User: What surface of this bacterial SnoaL-like domain-containing protein does the minibinder cover?
Target: MHNHLADRQQITDLLTGWMHRDLGEWEQLRGLFHPDGTIEITWFEGLASDFVDGSMRMGASDIRTKHLIGTPVVTFNSSVNRAIVETNAMIIGENVKLNLGMVTHNRFYDMAEKRDGVWKLFRRQSIYDMGSFTFPLGVVDIDQSAVAKYPREYAALAYLLEKSGFPVTRVFATRGSALEQQMKTEGQRWLSEPVV
Starting binder: MLREELARDVEELVEFLESKISDPPQQEIAKKYVFIFAKYGGADPSRYRRLRDLIIRFARRNNFSEDDIRRIERIMDRYLRHARAAAAS

This is the structural model for those sequences.
Amino acid sequence: MHNHLADRQQITDLLTGWMHRDLGEWEQLRGLFHPDGTIEITWFEGLASDFVDGSMRMGASDIRTKHLIGTPVVTFNSSVNRAIVETNAMIIGENVKLNLGMVTHNRFYDMAEKRDGVWKLFRRQSIYDMGSFTFPLGVVDIDQSAVAKYPREYAALAYLLEKSGFPVTRVFATRGSALEQQMKTEGQRWLSEPVV
Amino acid sequence: MLREELARDVEELVEFLESKISDPPQQEIAKKYVFIFAKYGGADPSRYRRLRDLIIRFARRNNFSEDDIRRIERIMDRYLRHARAAAAS
Repeated sequence: MHNHLADRQQITDLLTGWMHRDLGEWEQLRGLFHPDGTIEITWFEGLASDFVDGSMRMGASDIRTKHLIGTPVVTFNSSVNRAIVETNAMIIGENVKLNLGMVTHNRFYDMAEKRDGVWKLFRRQSIYDMGSFTFPLGVVDIDQSAVAKYPREYAALAYLLEKSGFPVTRVFATRGSALEQQMKTEGQRWLSEPVV
Repeated sequence: MLREELARDVEELVEFLESKISDPPQQEIAKKYVFIFAKYGGADPSRYRRLRDLIIRFARRNNFSEDDIRRIERIMDRYLRHARAAAAS
């Protein structure tokens, strides 16, 4: 195995580029995706360009976010123009008016494509593994009936998002769930398809 | 010509989506989705499937009926057939 080092570096740069989201570097964030690229995460589903617009609105709100991004596991197709990229990540969030935060450990499950020599994201999805509330300035009350609406793995994230005006309106993949299995089956099928 | 057929399919899809959506920001999203579908959806089956799914999910979020969804699918399938015919000529 070797390894397509230049391709791996371009893909790694896409992943470290998620810092653009946290730093409000919106055009650089937009540049991580192909124009037809999509993202599906707790508070947003659709074209990546619209996700960037939504992120601008969130950045202007009471929410502060940070992501720590791990080293990706990259699986190429034979032509080295598609890749499945699975990456451990940590979502750290705080609503400064509520004095409430959360940490969620997730994996990004990405479809990446090389077009005209340039790798960008074609589809970003997330798998949620575990999470908890944080209390930056001391413990605050948590409405447990609101927590109970969500799977344990992302309940703290979804609670914070909902209380901040970014509701989570469907069920997302969690570690070991049928949704994760479906996502990975679809990703492997996509990776195996002949490229036209 | 097939170029005229592609343009007519795009226009029909935009007009149908707009006819069912009362919120102007959502109408702008619909137009954007159809434009991206027309630009990228005809050349690659995986891009077609992703963009088709994007449009169908958008329509469901805007409370389109199952009959409406079937009409959207027919227009997109016809666009794809026209796009493939144009590429073969």

Expert: The binder's second and third helices lie across a patch of strands, with adjoining loops and helices. The target offers nonpolar surface at Pro35, Leu47 and Phe122, surrounded by acids such as Asp36, Glu45 and Asp50 and by Arg82, Arg115 and Arg123. All structures and all effects of edits here are inferred by computation, not measured. Each mutant is compared with its parent, the best design up to that point.

User: What happens with K32N+R47Q?

Expert: It ranks far lower, with no reliable placement on the target. In the parent, Lys32 on helix 2 pairs with target Asp50, while Arg47 on helix 3 pairs with target Glu113 and rests on Phe122. Neutral amides cannot form these salt bridges, though either edit could be responsible.

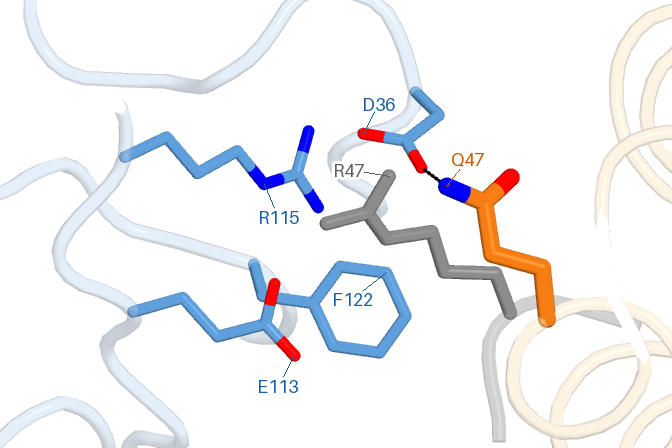
R47Q beside target Glu113, Arg115 and Phe122, with the old side chain gray, the new one orange and the target's residues blue. Throughout, dashed lines are the polar contacts of just the one model drawn; the text follows the consensus of the predictions, so the two can differ.

User: And K32E+Y33S+Y40R, all on helix 2?

Expert: The predicted effect is strongly negative, and the binding mode becomes uncertain. The parent's Tyr33 covers target Leu47, and its Tyr40 covers target Pro35 and Asp36. Removing both rings while putting an acid near target Asp50 offers several plausible, inseparable causes.

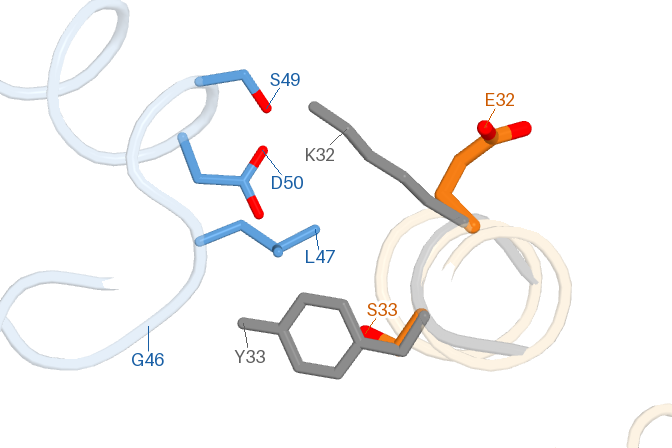
K32E and Y33S laid onto the parent's pose near target Leu47, Ser49 and Asp50.

User: How does R61L fare?

Expert: It is predicted to be neutral, so the parent stays. Helix 3 gives up the salt bridge from Arg61 to target Glu45, and leucine finds no lasting partner. Binder Tyr33 gains a hydrogen bond to target Asp50, so the bridge is either dispensable or compensated for.

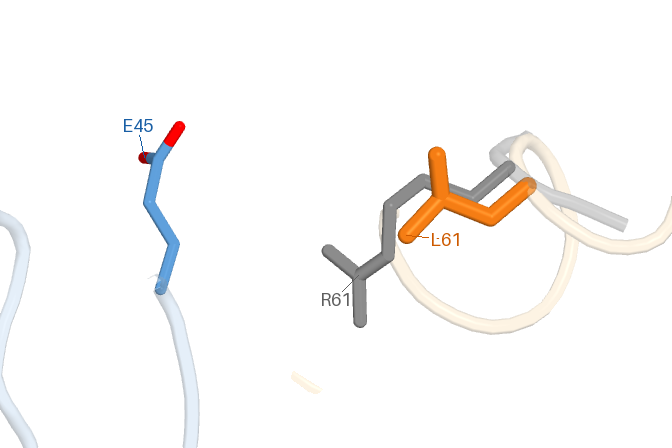
R61L beside target Glu45.

User: What about R47Y+R50K+L51R on helix 3?

Expert: This mutant comes out far behind in the prediction, without a dependable pose. Tyrosine cannot keep Arg47's bridge to target Glu113, lysine alters the group that meets target Thr38 and Glu40, and arginine replaces a leucine lying against target Asp36. Their individual costs are unknown.

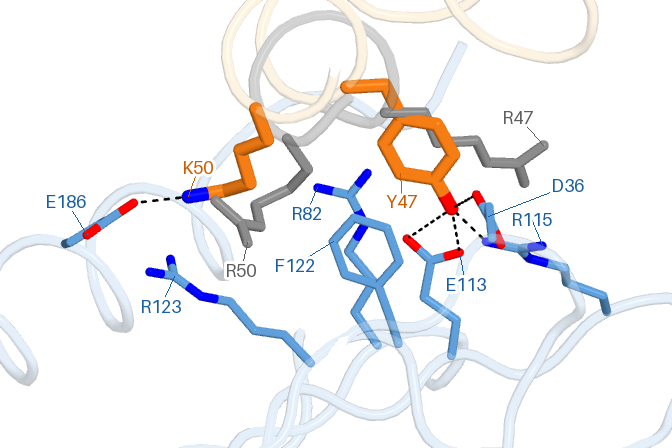
R50K and R47Y near target Asp36, Glu113, Phe122 and Arg123.

User: What does I29Y+R49F do?

Expert: It ranks lower. On helix 2, Ile29 has no stable target contact, and tyrosine only grazes target Asp50. On helix 3, phenylalanine gives up Arg49's salt bridge to target Glu193 and makes nothing in its place. That loss is a plausible cause, although it is not isolated.

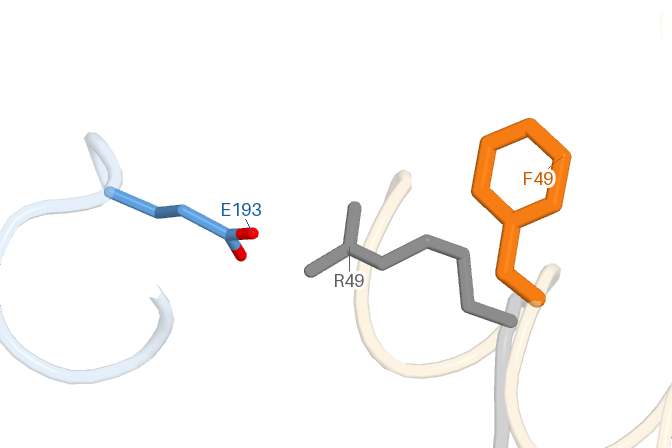
R49F beside target Glu193.

User: And K32R+Y33V+S46E?

Expert: The combination is predicted to be strongly deleterious. Binder Arg32 bridges to target Asp50 and Asp53, and Val33 still touches target Leu47. On helix 3, however, Ser46's hydrogen bond to target Arg82 gives way to a glutamate against target Trp190, close to the like charge of Glu193. Binder Arg49 and Arg50 also lose their salt bridges, suggesting that this helix is disturbed.

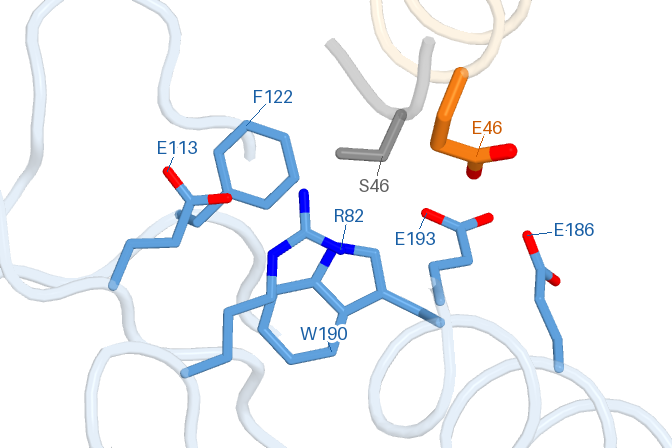
S46E near target Arg82, Trp190 and Glu193.

User: How about Y40K+L51R?

Expert: The mutant falls far behind in the prediction, and no convincing complex emerges. The parent's Tyr40 and Leu51 both lie against target Asp36, with the tyrosine also covering Pro35. Positive charges might seem suited to an aspartate, but this spot may depend more on snug packing.

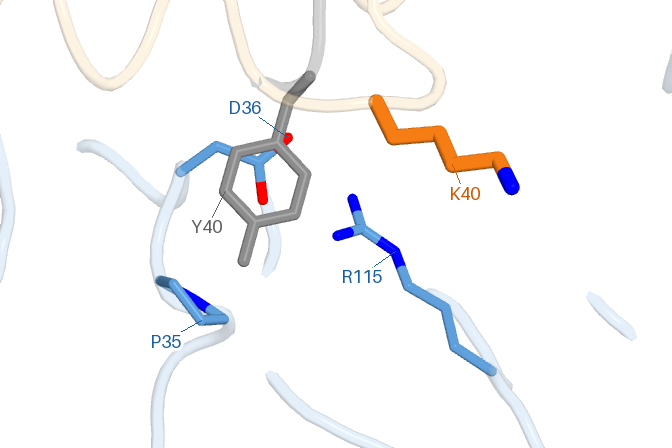
Y40K laid onto the parent's pose near target Pro35, Asp36 and Arg115.

User: What is the result of K32R+R50N?

Expert: It comes out ahead in the prediction and becomes the parent. Binder Arg32 retains the bridge to target Asp50. Binder Asn50 keeps the hydrogen bond to target Thr38 and the contact with Phe122, giving up the Glu40 bridge but removing a positive charge beside Arg123. Binder Leu54 now reaches Thr38 too. Reduced repulsion may help, though neither edit can be credited alone. Evidently Arg32, also present in K32R+Y33V+S46E, is not always harmful.

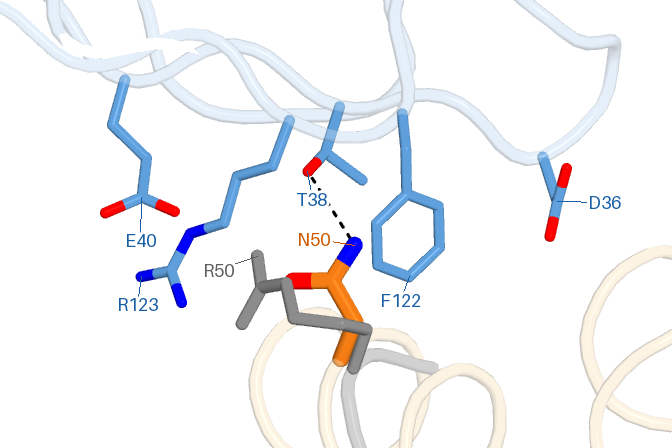
R50N among target Thr38, Glu40, Phe122 and Arg123.

User: And I36T on helix 2?

Expert: The predicted effect is positive, and the edit is kept. Threonine touches target Asp36 and Leu47 just as isoleucine does. Elsewhere, binder Leu54 loses its contact with target Thr38, and binder Arg57 is no longer close to target Arg170. A smaller, more polar branched side chain may suit the neighboring aspartate, but the contacts give no clear explanation.

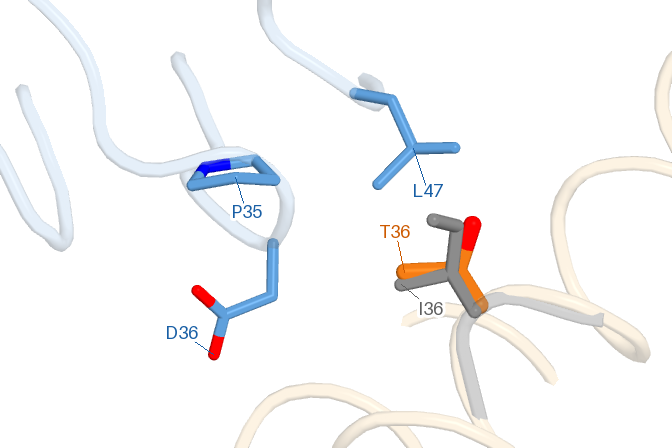
I36T near target Pro35, Asp36 and Leu47.

User: What does R49E do?

Expert: It is predicted to be deleterious. The binder's salt bridge to target Glu193 turns into a meeting of negative charges. Together with the mutant containing R49F, this suggests that a positive charge is useful here.

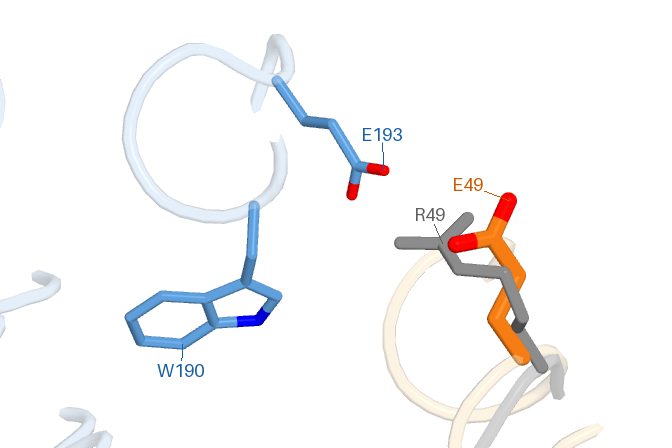
R49E beside target Trp190 and Glu193.

User: How does E28G+I29F+A38G, on helix 2, compare?

Expert: It ranks higher, and all three edits carry forward. None of the original residues has a lasting target contact, nor do the glycines, but Phe29 settles against target Phe44 and Asp50. Binder Tyr33 also reaches target Gly46, Leu54 regains target Thr38, and Arg61 hydrogen-bonds to the backbone of target Glu45. The new aromatic contact is an appealing explanation, though the glycines may contribute. Tyrosine at 29 makes no such contact with Phe44, albeit alongside different edits.

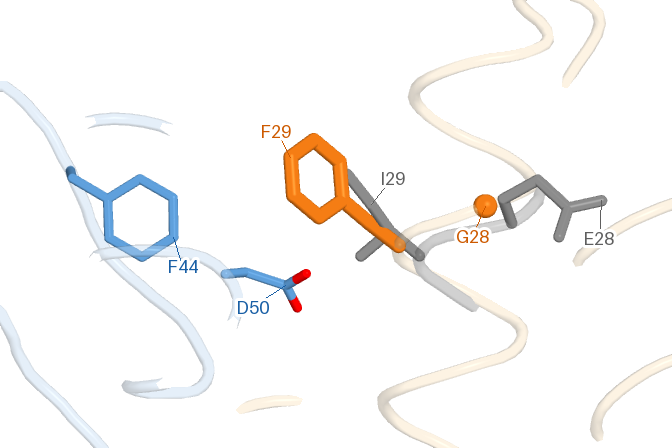
I29F and E28G near target Phe44 and Asp50.

User: What about Y33E+L54P+R61F?

Expert: It ranks far lower, with no well-defined pose. The parent's Tyr33 and Leu54 both cover target Gly46 and Leu47. Glutamate brings charge to that nonpolar patch, proline probably distorts helix 3, and phenylalanine cannot replace Arg61's hydrogen bond. Since R61L is neutral in an earlier parent, the other two edits are likelier causes.

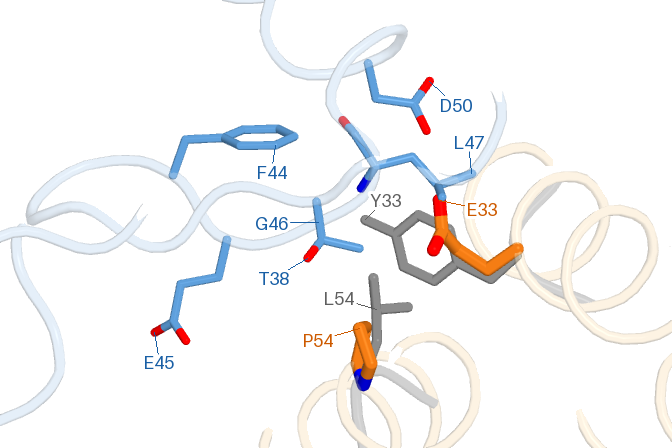
Y33E and L54P laid onto the parent's pose near target Thr38, Gly46 and Leu47.

User: And N50P?

Expert: The predicted effect is large and negative. Proline touches target Phe122 and Arg123 but loses asparagine's hydrogen bond to Thr38, and binder Leu54 leaves Thr38 as well. Binder Arg47 gains a bridge to target Glu113 while approaching the like charge of Arg82. The missing hydrogen bond and strain in helix 3 could both matter.

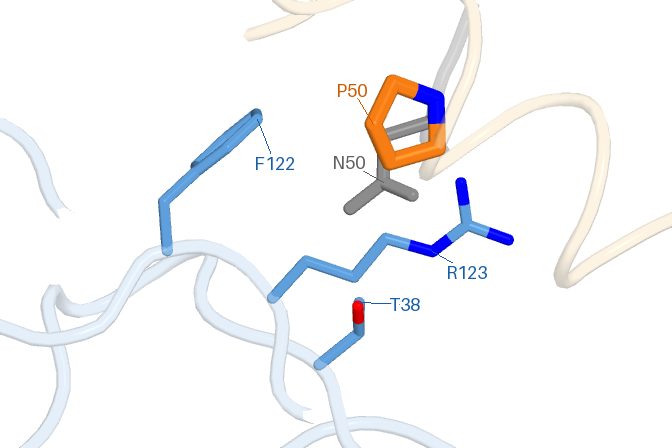
N50P near target Thr38, Phe122 and Arg123.

User: How does Q27R fare?

Expert: The ranking is essentially unchanged, and the parent is retained. Neither glutamine nor arginine at this helix 2 position holds a contact with the target, which fits the result.

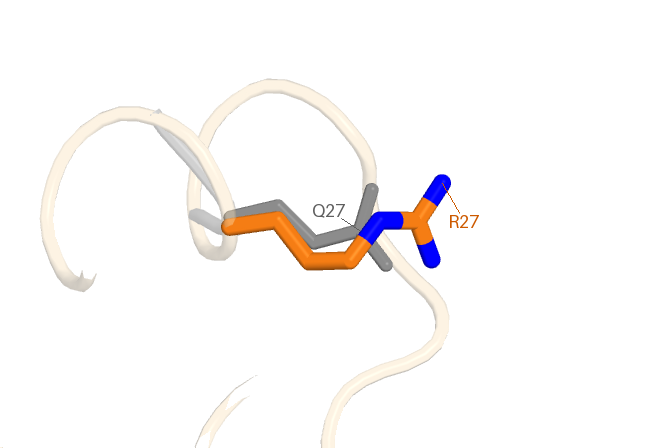
Q27R, with no target residue close enough to be drawn.

User: What happens with L51E?

Expert: It is predicted to be highly deleterious, leaving the binder without a trustworthy pose. The parent's Leu51 only brushes target Asp36 and Leu47, so lost contact hardly explains it. Glutamate may repel Asp36 or disrupt the binder's own packing. Both mutants containing L51R also rank far lower, consistent with a position that tolerates charge poorly.

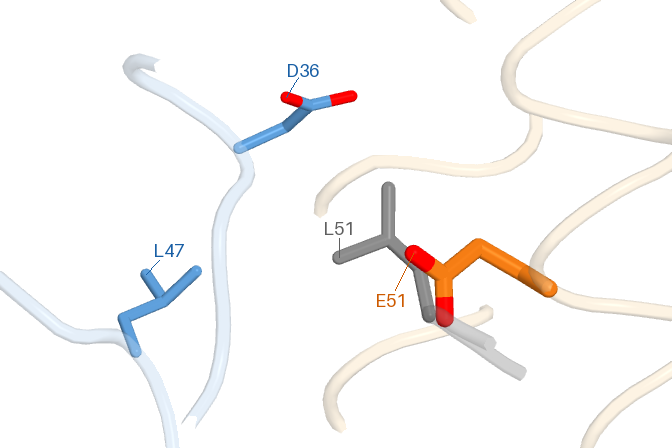
L51E near target Asp36 and Leu47.

User: Which design is best overall?

Expert: The one combining E28G+I29F+K32R+I36T+A38G+R50N. It ranks far higher than the start and has a confidently predicted interface, though real binding is unknown.
Final binder: MLREELARDVEELVEFLESKISDPPQQGFAKRYVFTFGKYGGADPSRYRNLRDLIIRFARRNNFSEDDIRRIERIMDRYLRHARAAAAS

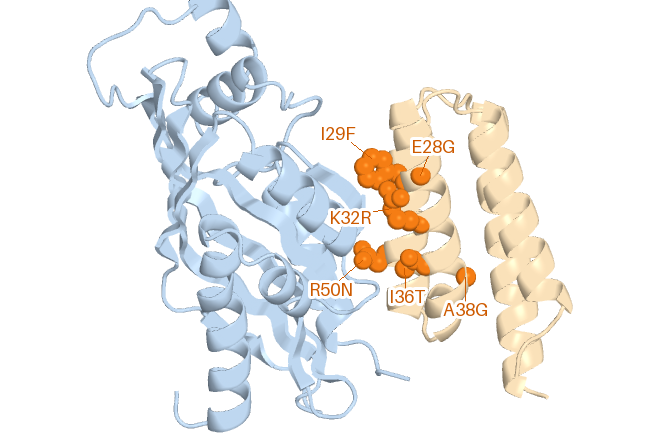
The whole final complex, with the target pale blue, the binder pale orange and side chains that differ from the start as orange spheres.

User: So what does this target want from a binder?

Expert: The predictions favor close packing bordered by well-placed polar groups. Binder Tyr33 and Leu54 cover target Gly46 and Leu47, Tyr40 covers target Pro35 and Asp36, and Phe29 reaches target Phe44, although evidence for these comes from combined edits. Threonine is preferred to isoleucine at binder position 36, and leucine is best kept at 51.

The favored design places positive side chains at 32 and 49, facing target Asp50 and Glu193, and a small neutral hydrogen-bonding residue at 50, beside target Thr38. It also keeps Asp44 and Ser46 against target Arg82, Arg47 on target Phe122, and Arg57 paired with target Glu40 and Glu45, though none of these is changed alone. Binder positions 27 and 61 look more tolerant. The predictions argue against an acid at 49, charge at 51, proline within helix 3, and replacing the interface tyrosines with charged residues.